Target, a YbaB/EbfC DNA-binding family protein from Anaerosporobacter: MSKSIEGIIDKATISFQMIHEVNTAIERLCAETKDSEDMNISVEDECLNVKIKVGVNSAYTQIAMSELYVKVMNSETDDCYEKIVEIIGEGINQNIMEYANYAK

Starting minibinder: QLFWDFSEREFREALREVVEESGIGDEIEDEEELVEYFMRVFQRLADRNGEEASPKRIRKIARLHVKLVNVLDEKEN

Modelled complex:
Amino acid sequence: MSKSIEGIIDKATISFQMIHEVNTAIERLCAETKDSEDMNISVEDECLNVKIKVGVNSAYTQIAMSELYVKVMNSETDDCYEKIVEIIGEGINQNIMEYANYAK
Amino acid sequence: QLFWDFSEREFREALREVVEESGIGDEIEDEEELVEYFMRVFQRLADRNGEEASPKRIRKIARLHVKLVNVLDEKEN
């Protein structure tokens, strides 16, 4: 399917800017949690890695950076930082739910 | 980092330069052709900043941008 050149230039510019906004938000999250014993956020192997300590247990989620960009791009939320926090929370929540089901 | 620290103006200008140099009409029909144009854009930007970038990394970034352009196309419809 063909795409107009001017449409591509406009959309690529939007995508480029959104990628920078996501990267900036992740840098903020990493800086805010740098010294935390309860939460660790890092980007390794092109994945966002989040570990959170809940009492004596730990919960973990891993999200490919390319998937993160797509999820933010598809979001109806204007706040990139808040959307990333939501995505992380959903991933952590899912892993906690899976543990609870197995422990029964 | 996955991306160089370029401004959106620099990116847009480089993309226009690649399009003009290629002699493309008003439309692109082939997604792989679009990937190749983005690869040329990112190579050009890396060269201007004196940065080394592997062809593999440049291809990954180019494919990411094509993927995101397609996401925006789908949202328009």

All structures here are models, and every effect on binding is predicted from them rather than measured.

## Mutant 1

With F6M, L15Y, L64I and V71A in the binder, predicted binding is weaker. In helix 3, L64 lies against target I19, S66 and Y69, while isoleucine keeps only Y69, and the small A71 hardly reaches target M73. Loop residue 6 loses its backbone hydrogen bond to target H20. These losses may outweigh Y15's added contact with target A12. The starting sequence remains the working design.

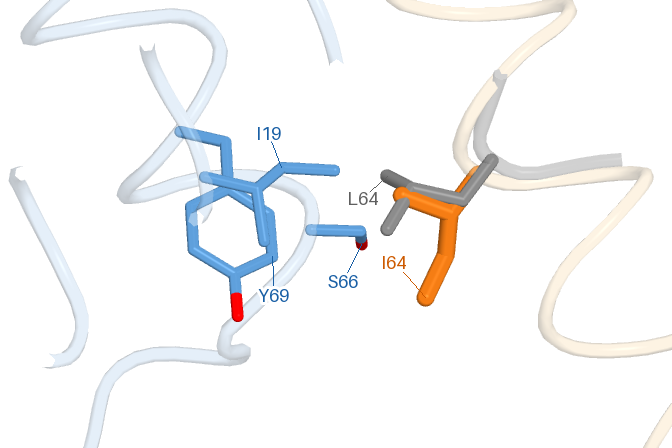
L64I beside target I19, S66 and Y69, with the old side chain gray, the new one orange and target residues blue. Each close-up shows one of several predicted models, with close polar atoms joined by dashes; the text follows the consensus of the predictions, so the two can differ.

## Mutant 2

The combination F11L, L15K, E27A and K67D ranks far lower and is dropped. In helix 1, F11 covers target A12, T13 and F16, but leucine retains only F16. K15 and D67 bring charge to sites facing hydrophobic target I9 and V70, and scarcely engage them. A27 gives up a hydrogen bond to target S2. Lost nonpolar packing is a plausible cause, though no replacement is isolated.

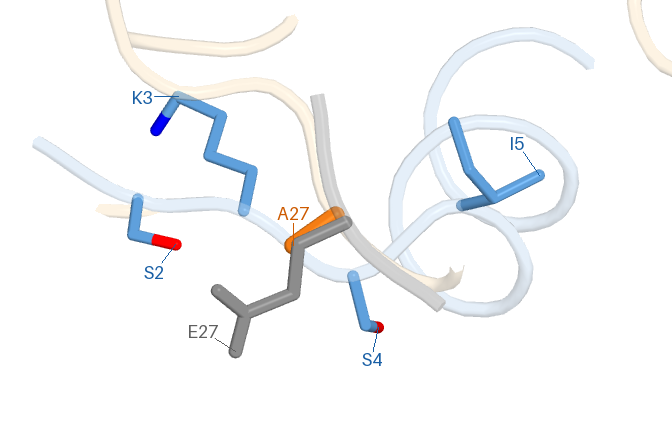
E27A near target S2, K3, S4 and I5.

## Mutant 3

D5N with L64M underperforms in silico, so neither is kept. Loop residue D5 only grazes target H20, and asparagine finds no stable partner. M64 meets the same target residues as leucine: I19, S66 and Y69. The contacts do not explain the decline.

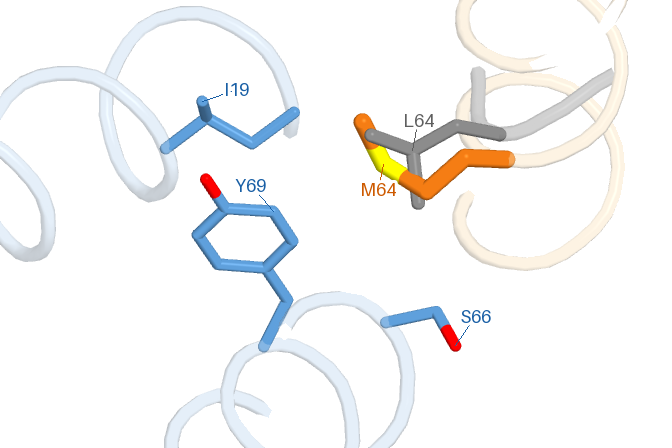
L64M with target I19, S66 and Y69.

## Mutant 4

E29N leaves predicted affinity essentially unchanged. This loop position already rests on target S2, and the amide adds a hydrogen bond to it. Elsewhere, binder F3 loses target I19 and Y69, perhaps offsetting the gain. The working design keeps E29.

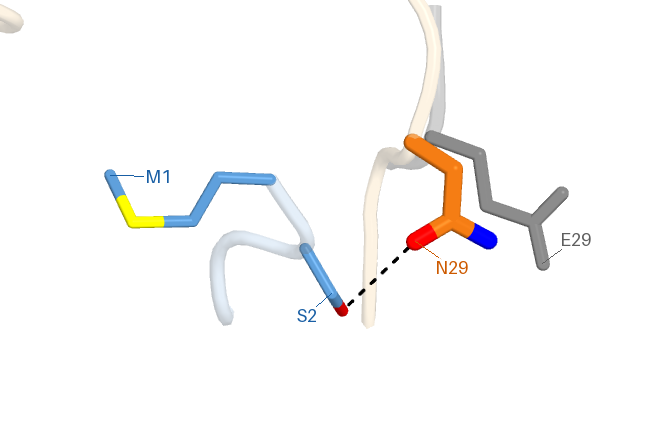
E29N next to target M1 and S2.

## Mutant 5

R16Y raises predicted affinity and enters the working design. Both side chains reach from helix 1 to target I9, but an aromatic ring offers a broader, firmer surface than flexible, charged arginine, which may suit the isoleucine better. Nearby, binder L15 gains target A12 and binder E8 gains target F16, although binder L64 and H65 lose target I19.

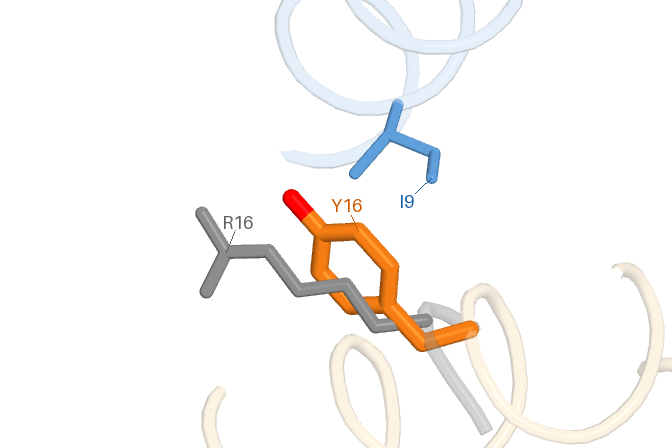
R16Y against target I9.

## Mutant 6

L15A, Y16R, E51L and E52T together rank lower and are set aside. A15 still touches target I9 but no longer reaches A12. R16 trades packing on target I9 for a salt bridge to target E6, apparently too little compensation. Loop positions 51 and 52 have no lasting target contact in either form.

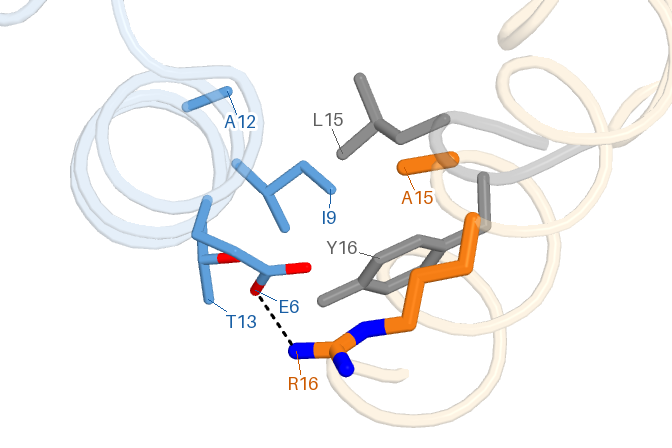
L15A and Y16R among target E6, I9, A12 and T13.

## Mutant 7

For L15I with E27R, predicted binding is much weaker, and the working design stands. Isoleucine branches closer to the backbone than leucine, and it holds target I9 while losing A12. R27 hydrogen-bonds to target S2 and lies along K3 and S4, but puts a positive charge beside that lysine. Either replacement could be responsible.

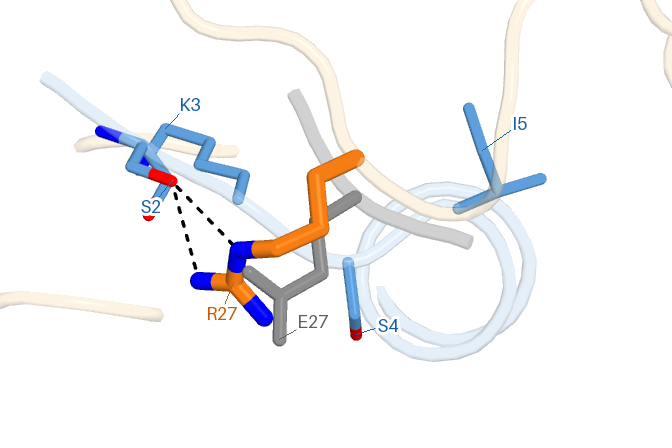
E27R alongside target S2, K3, S4 and I5.

## Mutant 8

Y37F ranks about level with the working design and is not adopted. Removing the hydroxyl in helix 2 turns packing on target I8 into a glancing touch. Neither the hydroxyl nor that close contact seems essential here.

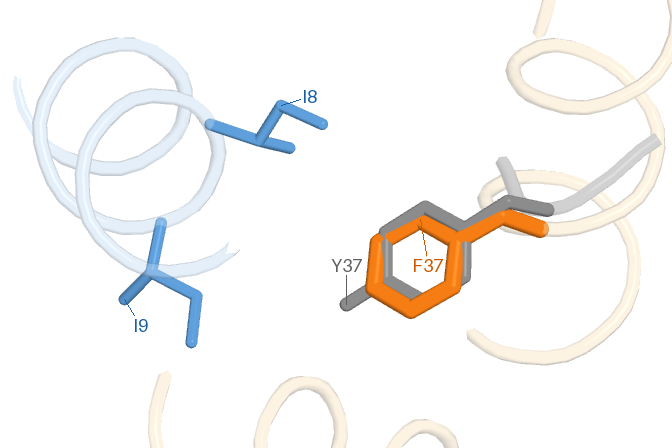
Y37F near target I8 and I9.

## Mutant 9

V71I with K75R outperforms the working design in silico, and both are carried forward. Near the end of helix 3, I71 meets target M73 and N74 as valine does, with slightly more nonpolar bulk. R75 keeps the hydrogen bond to the target M73 backbone, loses one to S75, and adds packing and a salt bridge with target E76. The charge pair is an attractive explanation, but the two replacements are not tested separately.

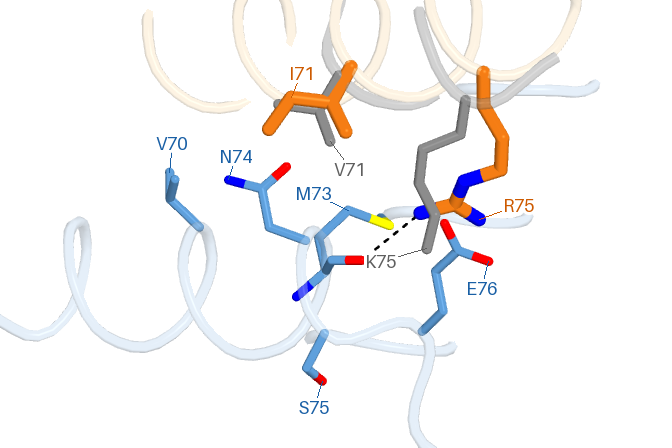
V71I and K75R with target V70, M73, N74, S75 and E76.

## Mutant 10

Predicted affinity falls sharply with Y16M, so tyrosine stays. The ring rests on target I9, whereas methionine only brushes it, and binder L15 also loses target A12. As a lone replacement, this shows that hydrophobicity is not enough at position 16. The ring's shape probably matters, and perhaps its hydroxyl too.

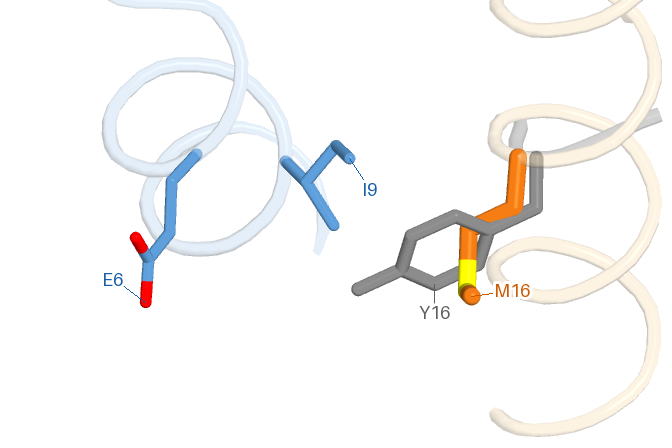
Y16M near target E6 and I9.

## Mutant 11

E8D, I28V, Y37N and D73Y make a mutant that ranks much lower and is discarded. The shorter D8 keeps target Q17 but loses T13 and F16. N37 leaves target I5 and I8 altogether. Y73 touches target K3 and K11 and hydrogen-bonds to the I8 backbone, but cannot form aspartate's salt bridges with those lysines. V28 preserves isoleucine's contacts, making the other replacements likelier causes.

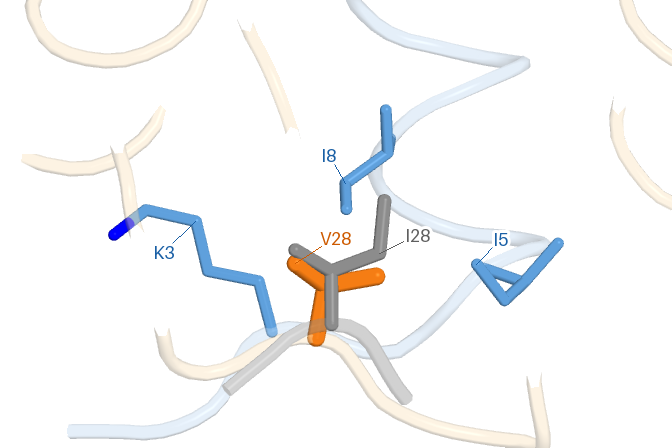
I28V with target K3, I5 and I8.

## Mutant 12

Under L2F, Y16L, R57L and L72N, predicted affinity decreases steeply, and none is retained. Binder L72 sits among target K11, I14 and M73, and polar asparagine loses I14. L16 still touches target I9 but lacks the ring. Position 2 has no stable target contact, and position 57 stays marginal to target E46, so suspicion falls on 16 and 72.

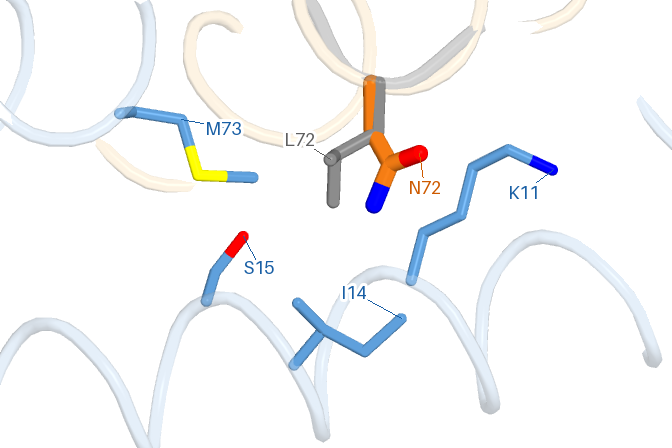
L72N among target K11, I14, S15 and M73.

## Mutant 13

D26E makes no appreciable difference to predicted binding, and D26 remains. This loop residue hydrogen-bonds to target I5 backbone to backbone, an interaction that the longer acidic side chain leaves intact.

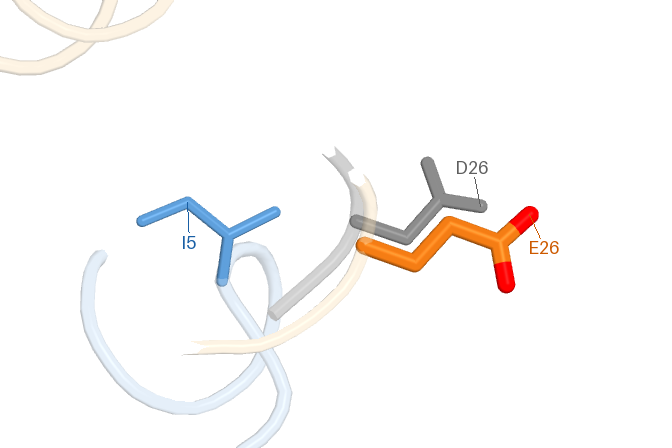
D26E beside target I5.

## Mutant 14

With L68Q and V69Y, predicted affinity decreases, and the pair is rejected. In helix 3, L68 nestles among target S15, M18, I19, V70 and M73. Glutamine hydrogen-bonds to S15 but loses M18, I19 and V70, probably a poor exchange on so nonpolar a surface. The bulky Y69 of the binder adds target K3 and I8, while binder D73 loses its salt bridge to target K11.

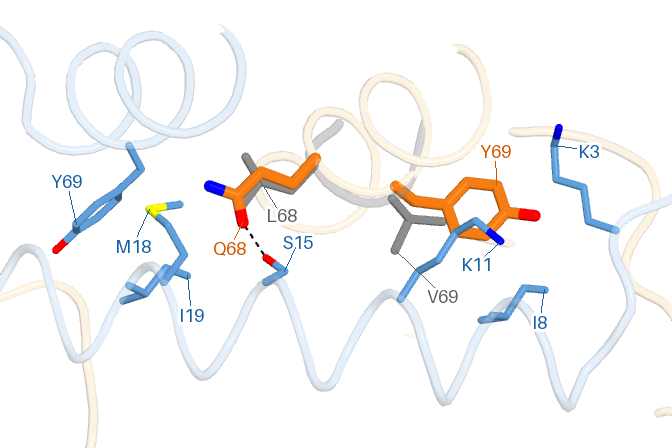
L68Q and V69Y with target K3, I8, K11, S15, M18, I19 and Y69.

## Mutant 15

Y16R, D30S, K67E and L68N underperform by a wide margin in silico, leaving the working design as it is. Like glutamine, N68 bonds to target S15 and abandons M18, I19 and V70. R16 touches target I9 without a ring. E67 retains target V70, and loop position 30 stays peripheral to target M1. Positions 16 and 68 seem the likeliest sources of the drop.

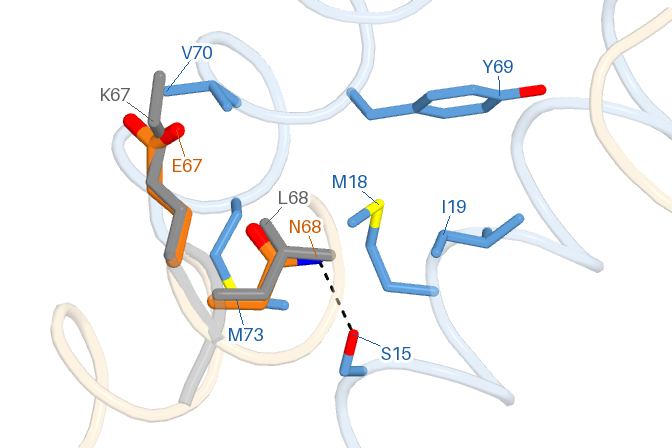
L68N and K67E near target S15, M18, I19, Y69, V70 and M73.

## Mutant 16

Y16L with L34R gives far weaker predicted binding and is not kept. Here L16 loses target I9. In helix 2, L34 lies against target K3 and I8, but arginine settles on neither, perhaps because its charge suits neither a lysine nor an isoleucine. The binder loop also loses hydrogen bonds to target S2 and I5, suggesting a looser hold on the target's N-terminus.

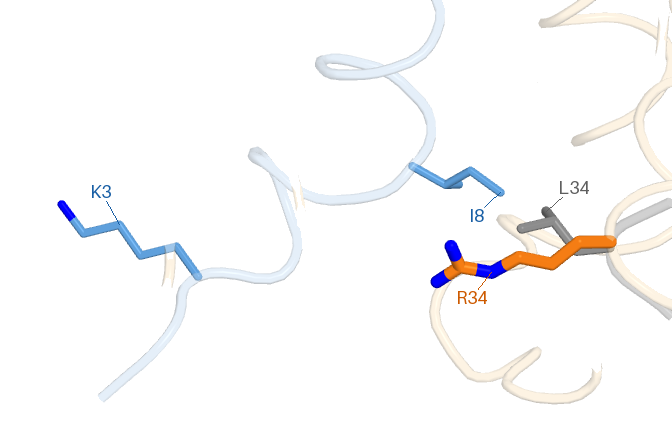
L34R near target K3 and I8.

## Mutant 17

Predicted affinity increases with D26G, E27S, E29L and H65M, and all four join the working design. G26 and S27 give up hydrogen bonds to target I5 and S2, and binder I28 loses its backbone bond to target K3. In exchange, L29 packs against target I8, which glutamate does not. In helix 3, M65 settles onto target A12 and S15, where histidine only skims S15 and I19. Binder W4 also gains target F16 and I19. New nonpolar packing may outweigh the lost bonds, though no single replacement can be credited.

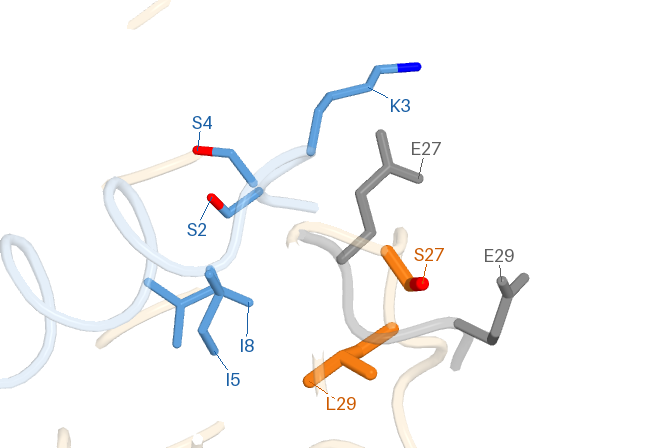
E27S and E29L with target S2, K3, S4, I5 and I8.

## The resulting design

The best design overall carries R16Y, D26G, E27S, E29L, H65M, V71I and K75R. It ranks far higher than the start, and its interface is predicted with confidence.

Final sequence: QLFWDFSEREFREALYEVVEESGIGGSILDEEELVEYFMRVFQRLADRNGEEASPKRIRKIARLMVKLVNILDEREN

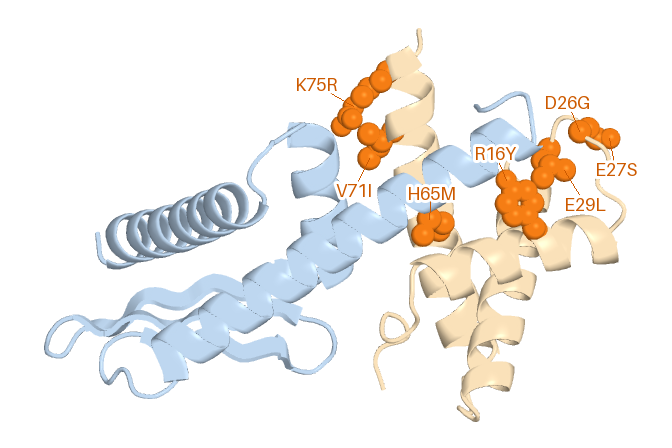
The final complex, with the target pale blue, the binder pale orange and side chains that differ from the start as orange spheres.

## What the target wants

The predictions favor nonpolar coverage of the target helix running from I5 through I19. The firmest preference is tyrosine at binder position 16, against target I9, where arginine and methionine each do worse as the only difference. Binder F11 and L15 cover target A12, F16 and I9, while L29, L34 and F38 surround target I8. An aromatic residue suits binder position 37, with tyrosine and phenylalanine ranking alike.

Along binder helix 3, the models favor leucine at 64, 68 and 72, with M65 and I71 alongside, together covering target I14, S15, M18, I19, Y69, V70 and M73. Charges complement the edges: binder D73 and E76 pair with target K11, and binder R75 with target E76. These preferences rest on contacts and combined replacements, so they are less certain.

The predictions argue against making binder positions 15, 34, 68 or 72 polar or charged, shrinking the side chains at 11 or 15, and removing the ring at 16. Binder loop 26–29 can be remodeled, and its hydrogen bonds to the target appear dispensable when new packing accompanies their loss.